Variants of a minibinder for a SocA-like Panacea domain protein

The target was the antitoxin SocA-like Panacea domain-containing protein from Candidatus Avisuccinivibrio stercorigallinarum, and the binder was a 71-residue minibinder.

Target sequence: MKAQDLAYAIIDYAQRQRRPVNNISLQHLLFCCALSNYAAREGRLIEDEAFEAWSHGPVIRNIYVEFAHCGARDISKRFDKVQLMPANITKTLNYWLQRGPWDLIDRTCIRNGAWDRSRDPYVRTIIPESYIQEDAQTYGI

Starting binder sequence: MSEFEKLQELYIALAKAVFQEGSLTKEEIEKGLEYLEEKLEEISSDDPDLENFRLEFEYFKDFVEDEFEEQ

A model of the two together, with the target as the first chain:
């Protein structure tokens, strides 16, 4: 899927579940979805953009930029149509939308996981897809 | 409006200037960041949204650092 299509589908799904998300939660949910696709042996979920290792978590830069004007508030954008999500992604969202933001961060920023292995104090490095696959295979989701 | 709510509004205005308008210079953005960081350290609140805001501010600092770093 394209990163933007998945982001819009996640935001819409969360709103329909009455669990709206802010920009930071969206970034962590995107990463959990990418992990889930590798754990389900479906391969790379987000085809057109990479995750970067920022100081406090994995980020897709263009998605962050699009919603940064919301600050820490829940994203209120509404969508007429969104792309269909695979069933394993919907299942993952059902689980993680019921969790607090710290549970998301605990999983996405797990020690020796893809984010932790990629982070650098000076550079927002690209998280290699192989690291995300290894993370999902080692720690589950 | 509380001090925390005022800072949230100031942050949103700064973020809009950076991401949507492009209306501020590097120096103005850096001064805005410095001000917000100083004020955030002064706030003492039990509001659970304060920690979410602190985290959002860290993400914003990461972005600005990358955008204005000279190479």
């Amino acid at each position: 899927m394209k990163a933007q299509d998945l982001a819009y589908a996640i935001i819409d799904y969360a709103q329909r579940q009455r669990r709206p998300v802010n920009n930071i939660s969206l970034q962590h949910l995107l990463f959990c979805c990418a992990l889930s696709n590798y754990a389900a042996r479906e391969g790379r979920l987000i085809e057109d953009e990479a995750f970067e290792a920022w100081s406090h978590g994995p980020v897709i830069r263009n998605i962050y930029v699009e919603f940064a004007h919301c600050g820490a508030r829940d994203i209120s954008k509404r969508f007429d149509k969104v792309q269909l999500m695979p069933a394993n992604i919907t299942k993952t969202l059902n689980y993680w939308l019921q969790r607090g933001p710290w549970d998301l961060i605990d999983r996405t920023c797990i020690r020796n996981g893809a984010w932790d292995r990629s982070r650098d104090p000076y550079v927002r490095t690209i998280i290699p897809e192989s690291y995300i696959q290894e993370d999902a295979q080692t720690y589950g989701i | 409006m509380s001090e925390f709510e005022k800072l949230q509004e100031l942050y949103i205005a700064l973020a809009k200037a950076v991401f949507q308008e492009g209306s501020l210079t590097k120096e103005e953005i850096e001064k805005g960041l410095e001000y917000l960081e100083e004020k955030l350290e002064e706030i003492s609140s039990d509001d659970p949204d304060l920690e979410n805001f602190r985290l959002e501010f860290e993400y914003f600092k990461d972005f600005v650092e990358d955008e204005f770093e000279e190479q």

Structures and binding effects alike were computed, with a model generating each interface and a score predicting how well it would bind; nothing here was measured.

1. The first variant carried E56→T, in helix 3 of the binder. It scored above the starting design and became the current lead. E56 had lain against I24, G71 and A72 of the target and hydrogen-bonded to the target's Y64. T56 gave up that hydrogen bond and kept its contacts with G71 and A72. A likely reason is that a small, uncharged side chain suits the small residues G71 and A72 better than a charged one, enough to outweigh the lost bond.

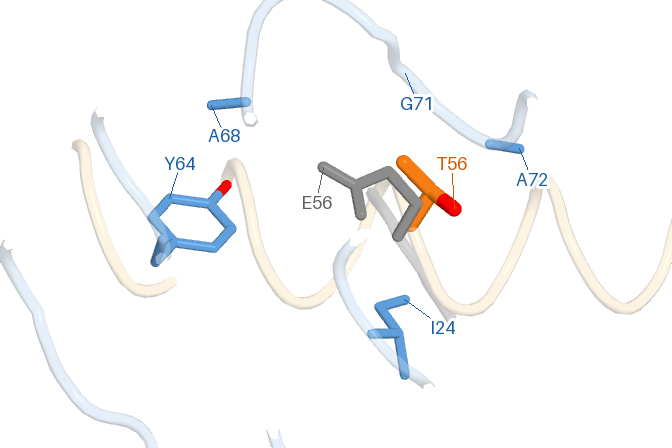
Close-up of E56→T, with the old side chain in gray, the new one in orange and the target's I24, Y64, A68, G71 and A72 in blue. In every panel, a dashed line is a polar contact in that particular model; some don't hold up in repeat predictions, and the text doesn't count them.

2. Next came A15→K, in helix 1. By the model, this variant was far less likely to bind, and the lead stayed as it was. A15 had made only a slight contact with the target's A68. With lysine there, the model could not place the binder with confidence, so no new contacts can be described. Presumably the long, charged side chain was too bulky for a spot where alanine sat close to the target.

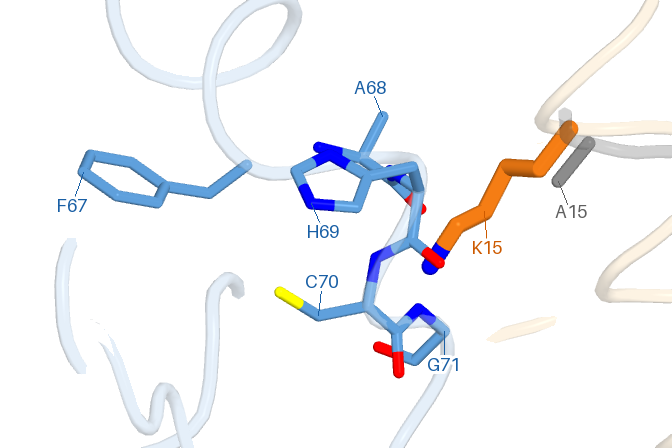
Close-up of A15→K, with the variant laid onto the earlier design's pose, beside the target's F67, A68, H69, C70 and G71.

3. The third variant joined Y11→F in helix 1 with F63→Y in helix 3. Its predicted affinity rose, and both replacements were carried forward in a new lead. F11 still rested on the target's G71, as Y11 had, and Y63 still packed against W54, Y64 and V65, as F63 had. Elsewhere, the binder's D62 lost a salt bridge with the target's R124. Both positions stayed aromatic, and the listed contacts do not explain the gain or show which replacement supplied it.

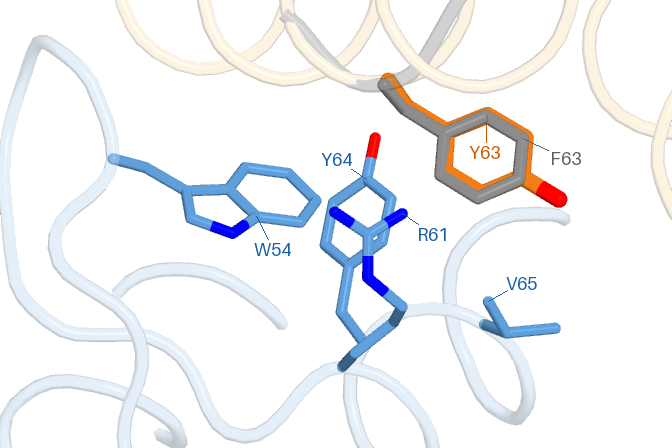
Close-up of F63→Y, with the target's W54, R61, Y64 and V65.

4. Q20→V followed, in helix 1. It scored about level with the current lead, which was kept. Q20 had packed against the target's H69, and V20 did the same. The binder's N52 also picked up hydrogen bonds to the side chain of the target's N22 and to the backbone of A72, yet the score hardly moved. It seems that contact with H69 did not depend on a polar side chain at position 20.

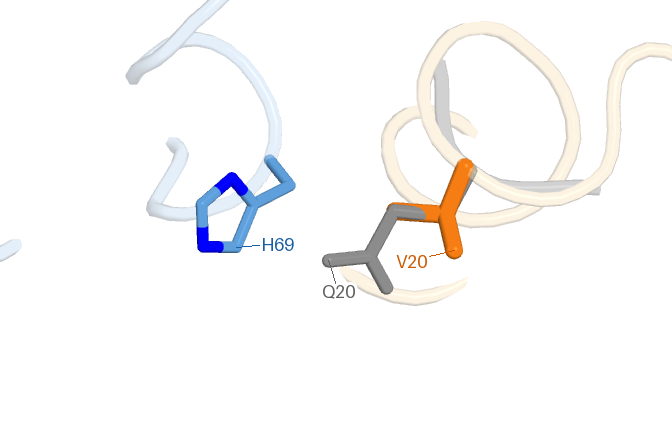
Close-up of Q20→V, with the target's H69.

5. Then D62→G + Y63→L, neighbors in helix 3. This pair was expected to be a much weaker binder, and neither replacement was kept. In the lead, D62 touched W54 of the target and hydrogen-bonded to both the side chain and the backbone of S55, while Y63 packed on W54, Y64 and V65. The variant had no dependable predicted pose. Glycine has no side chain with which to replace D62's hydrogen bonds, which may account for part of the drop, but the pair cannot be separated.

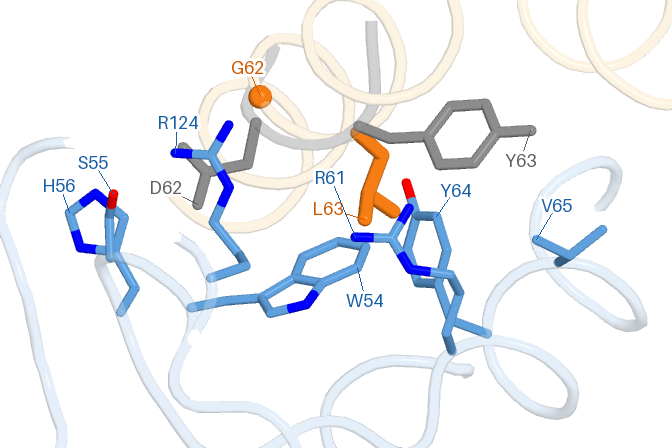
Close-up of D62→G and Y63→L, with the variant laid onto the earlier design's pose, beside the target's W54, S55, H56, R61, Y64, V65 and R124.

6. The sixth variant had F11→Y in helix 1, undoing an earlier replacement, and E51→M in helix 3. It scored below the current lead, so F11 and E51 stayed. The contacts barely changed: Y11 rested on the target's G71 just as F11 had, and M51 lay against W102 just as E51 had. Nothing in those contacts accounts for the lower score, and the two replacements were never tried apart, so the loss cannot be assigned to either.

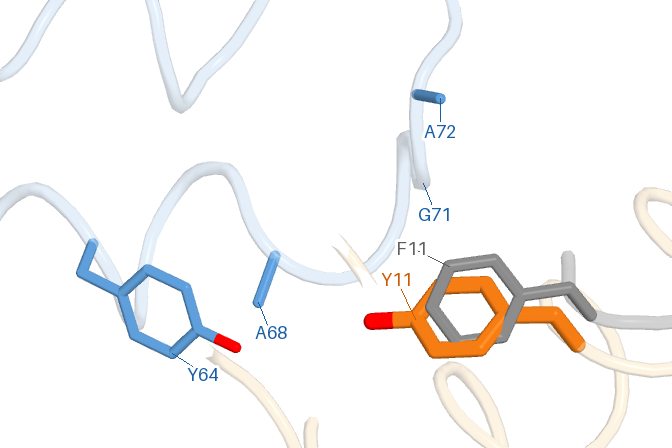
Close-up of F11→Y, with the target's Y64, A68, G71 and A72.

7. Y59→A, in helix 3, was tried alone. The predicted affinity fell steeply, and Y59 was retained. That tyrosine had been among the busiest residues in the binder: it packed against the target's I24, W54, H56, V59 and Y64, and hydrogen-bonded to H28 and to the backbone of H56. The alanine variant could not be positioned reliably. The probable reason is size, since alanine is too short to fill the space that the larger side chain had occupied among these target residues.

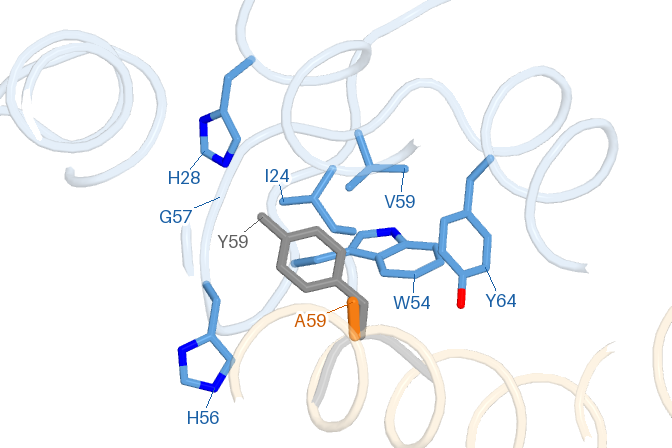
Close-up of Y59→A, with the variant laid onto the earlier design's pose, beside the target's I24, H28, W54, H56, G57, V59 and Y64.

8. E9→D, in helix 1, was a shortening by one carbon. The model rated it on a par with the current lead, which did not change. E9 had formed a salt bridge with the target's R73, and D9 formed one too. The simplest reading is that the negative charge opposite this arginine was what counted, and that the shorter acid could still supply it.

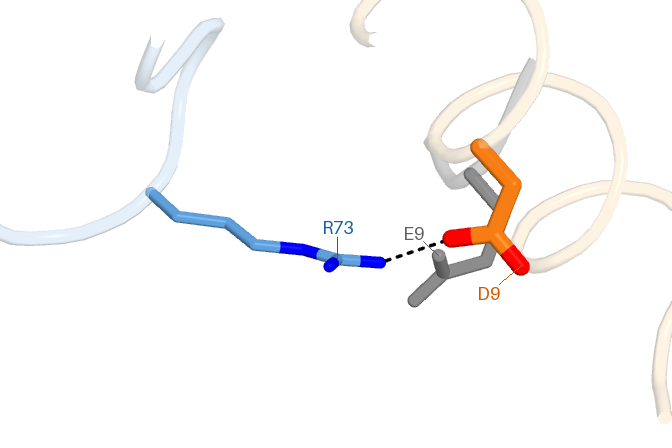
Close-up of E9→D, with the target's R73.

9. Four replacements came together here: Q20→H in helix 1, and E51→K + F53→M + D66→F in helix 3. The set made no real difference to the score, and none was carried forward. H20 kept contact with the target's H69 and added a hydrogen bond to it; K51 stayed on W102, and M53 on A72. F66 gave up D66's salt bridges with R61 and R124 for contacts with Y122, V123 and R124. D62 let go of W54 but gained a backbone hydrogen bond to R124, and Q8 reached R73. Gains and losses may have offset each other, though the set cannot show how.

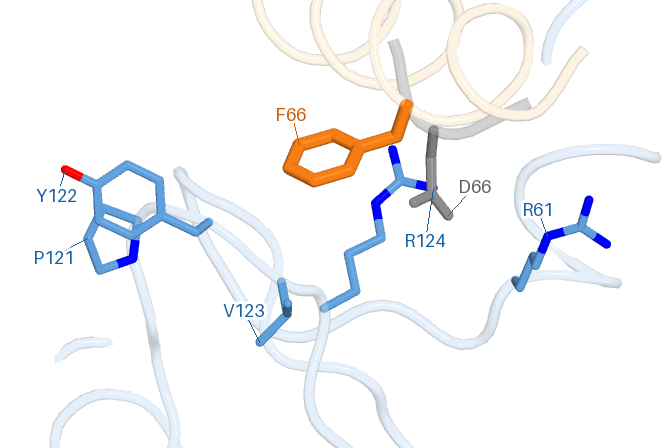
Close-up of D66→F, with the target's R61, P121, Y122, V123 and R124.

10. Another set of four followed: F11→I in helix 1, with L55→S + Y59→A + D62→Q in helix 3. This variant scored far below the current lead, which stayed in place. The lead's F11 touched the target's G71, L55 packed on I24 and H56, Y59 covered its broad patch around W54, and D62 held S55. None of the new contacts could be read, because the predicted pose was not trustworthy. Y59→A had already been costly alone, so it may well have contributed; the other three cannot be judged from this set.

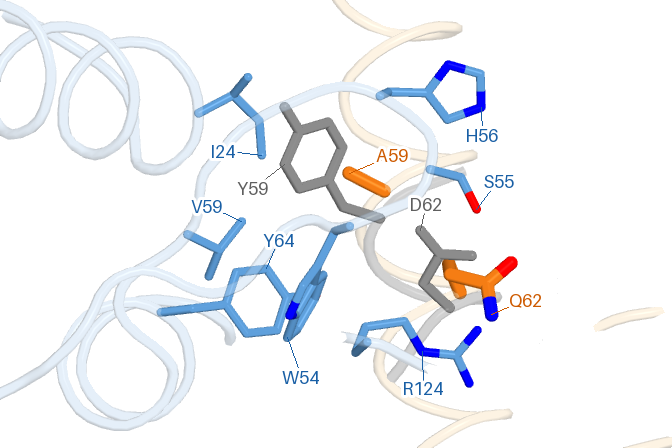
Close-up of Y59→A and D62→Q, with the variant laid onto the earlier design's pose, beside the target's I24, W54, S55, H56, V59, Y64 and R124.

11. Position 9 in helix 1 came up again, now as E9→M. By the model, this variant was much less likely to bind, and E9 remained. The glutamate's salt bridge with the target's R73 was its one listed contact, and methionine, having no charge, cannot form it. The model offered no secure placement for the variant. Together with the level result for aspartate, this suggests that an acid is needed opposite R73.

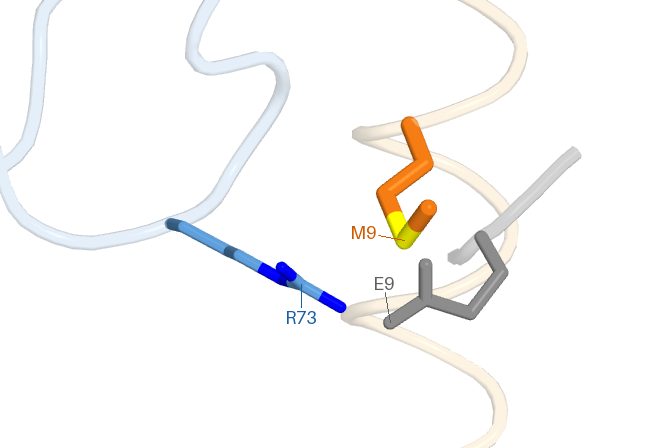
Close-up of E9→M, with the variant laid onto the earlier design's pose, beside the target's R73.

12. K16→T, also in helix 1, replaced a long, charged side chain with a short, polar one. It was expected to reduce affinity greatly, and K16 was kept. The size of the fall is hard to explain from the interface, since K16 made only a faint contact with the target's H69. The model was also unsure where the threonine variant would sit. The lysine evidently mattered to the prediction, but its listed contact does not say why.

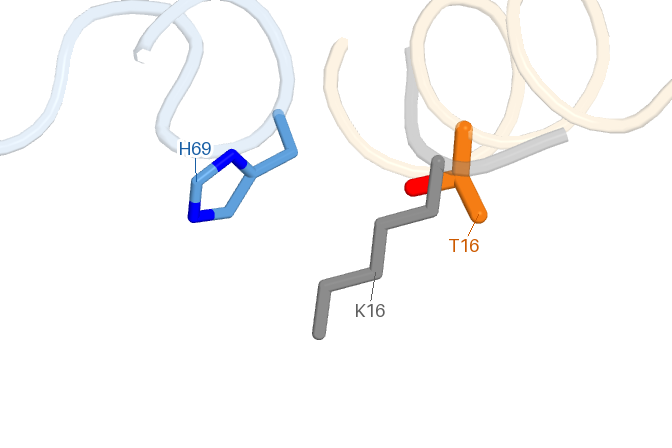
Close-up of K16→T, with the target's H69.

13. L55→R + E58→A, both in helix 3, made up the next variant. Predicted affinity dropped sharply, and the lead kept L55 and E58. L55 had packed against the target's I24 and H56, and E58 against H56. No trustworthy pose was found with the replacements in place. Putting a charged arginine where a greasy leucine had met I24 is a plausible source of trouble, but E58→A was present too, and its share is unknown.

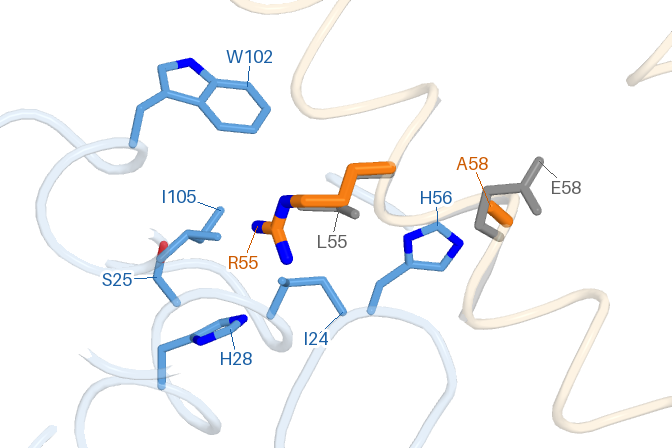
Close-up of L55→R and E58→A, with the variant laid onto the earlier design's pose, beside the target's I24, S25, H28, H56, W102 and I105.

14. Here F19→W in helix 1 was combined with N52→L + F53→M + E58→H in helix 3. The variant was predicted to bind far more weakly than the current lead, and all four were dropped. F19 had packed on the target's Y64, V65 and A68, F53 on A72 and E58 on H56, while N52 only grazed P101. The new arrangement could not be modelled with confidence. F53→M had been tolerated within an earlier set, so it is not an obvious culprit, but the cause remains open.

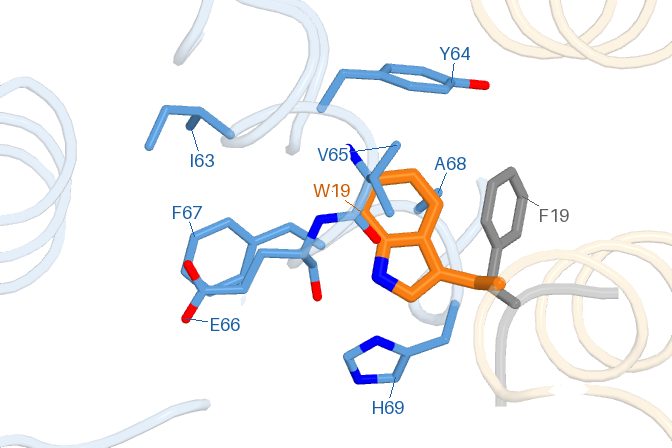
Close-up of F19→W, with the variant laid onto the earlier design's pose, beside the target's I63, Y64, V65, E66, F67, A68 and H69.

15. D62→E, in helix 3, was a single replacement that lengthened the side chain by one carbon. It scored above the lead and took its place. E62 kept everything D62 had done, touching the target's W54 and hydrogen-bonding to the side chain and backbone of S55. It also packed on S55 and R124, and formed a salt bridge with R124. The extra length probably let one acid serve both S55 and the arginine.

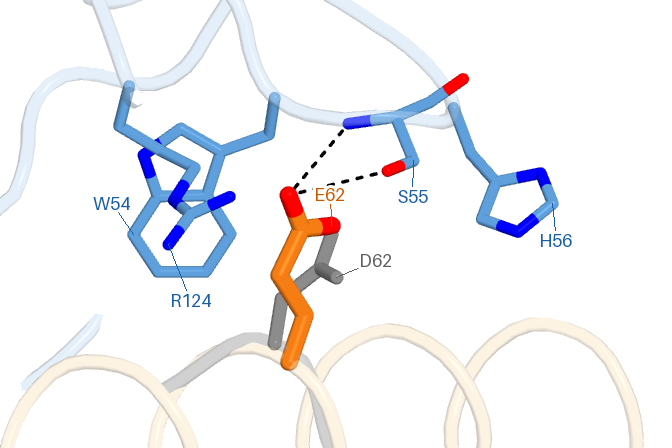
Close-up of D62→E, with the target's W54, S55, H56 and R124.

16. Q20→A in helix 1 was paired with E69→M in helix 3. The score was essentially unchanged, and the lead kept Q20 and E69. A20 lost the contact that Q20 had made with the target's H69, and M69 lost E69's slight contact with R124. Neither new side chain had a lasting contact of its own. The modest role of both original residues fits the flat result, and position 20 again looked forgiving.

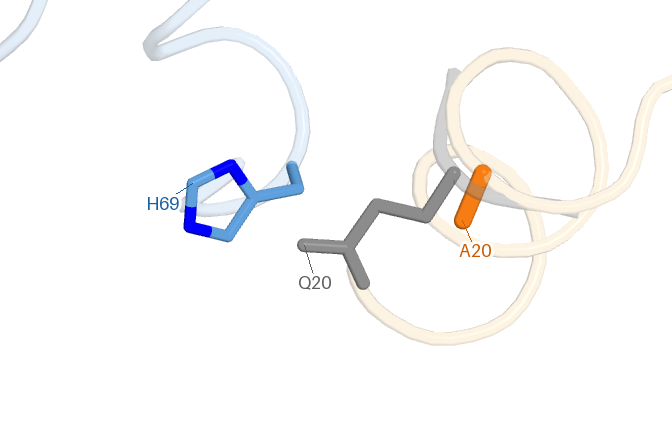
Close-up of Q20→A, with the target's H69.

17. This variant combined F19→T in helix 1 with N52→M + Y59→M + E70→K in helix 3. It was expected to be a stronger binder than the lead, and all four replacements were adopted. T19 kept only A68 of F19's contacts. M52 reached the target's I24, P101 and W102, where N52 had barely touched N22 and A72. M59 held on to I24, W54 and Y64 but lost Y59's hydrogen bonds. K70 sat near R61, a like charge that would not be expected to help. Elsewhere, I12 reached C70, K16 packed on H69, Q20 hydrogen-bonded to H69, and T56 lost I24. The new hydrophobic contacts of M52 may have helped, but no single replacement can take the credit.

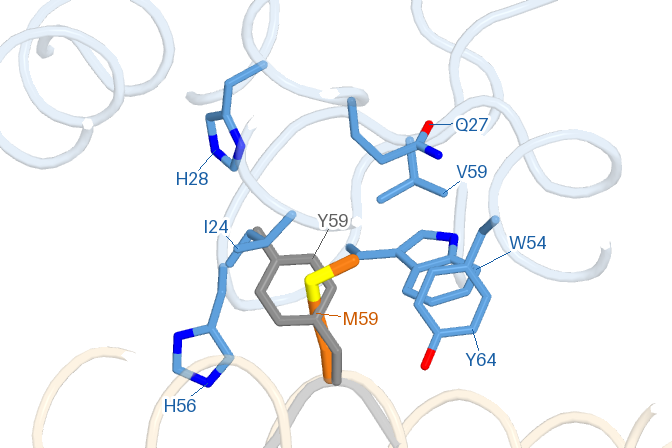
Close-up of Y59→M, with the target's I24, Q27, H28, W54, H56, V59 and Y64.

That last variant was the best design overall. It scored far above the starting design, with a confidently predicted interface, and differed from it by Y11→F, F19→T, N52→M, E56→T, Y59→M, D62→E, F63→Y and E70→K.

Final binder sequence: MSEFEKLQELFIALAKAVTQEGSLTKEEIEKGLEYLEEKLEEISSDDPDLEMFRLTFEMFKEYVEDEFEKQ

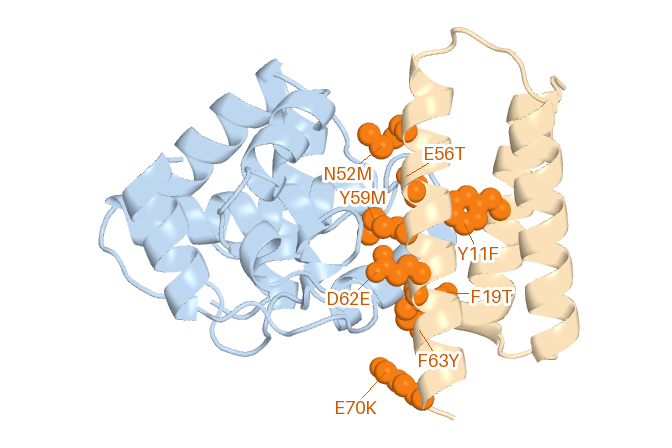
The whole final complex, with the target in pale blue, the binder in pale orange and the side chains that differ from the start as orange spheres.

So what does this target want from a binder? The predictions favor an acid at position 9, facing the target's R73: aspartate matched glutamate, while methionine failed badly. They favor glutamate at 62, where it meets W54, S55 and R124. Position 59 needs a side chain large enough to reach I24, W54 and Y64. Tyrosine did this, and methionine did it within a successful set, but alanine alone was very costly.

Around these, small, uncharged threonine at 56 suits G71 and A72. Methionine at 52 is promising beside I24, P101 and W102, though it was tested only in company. Leucine at 55 and an aromatic at 63 are the safer choices, since the variants that departed from them scored far lower, always with other replacements present. Position 20 tolerated several side chains.

As for what to avoid, the predictions argue against lysine at 15 and threonine at 16, the latter for reasons the contacts do not reveal. K70, close to the target's R61, deserves a test of its own, because it arrived with three other replacements and its charge looks unhelpful there.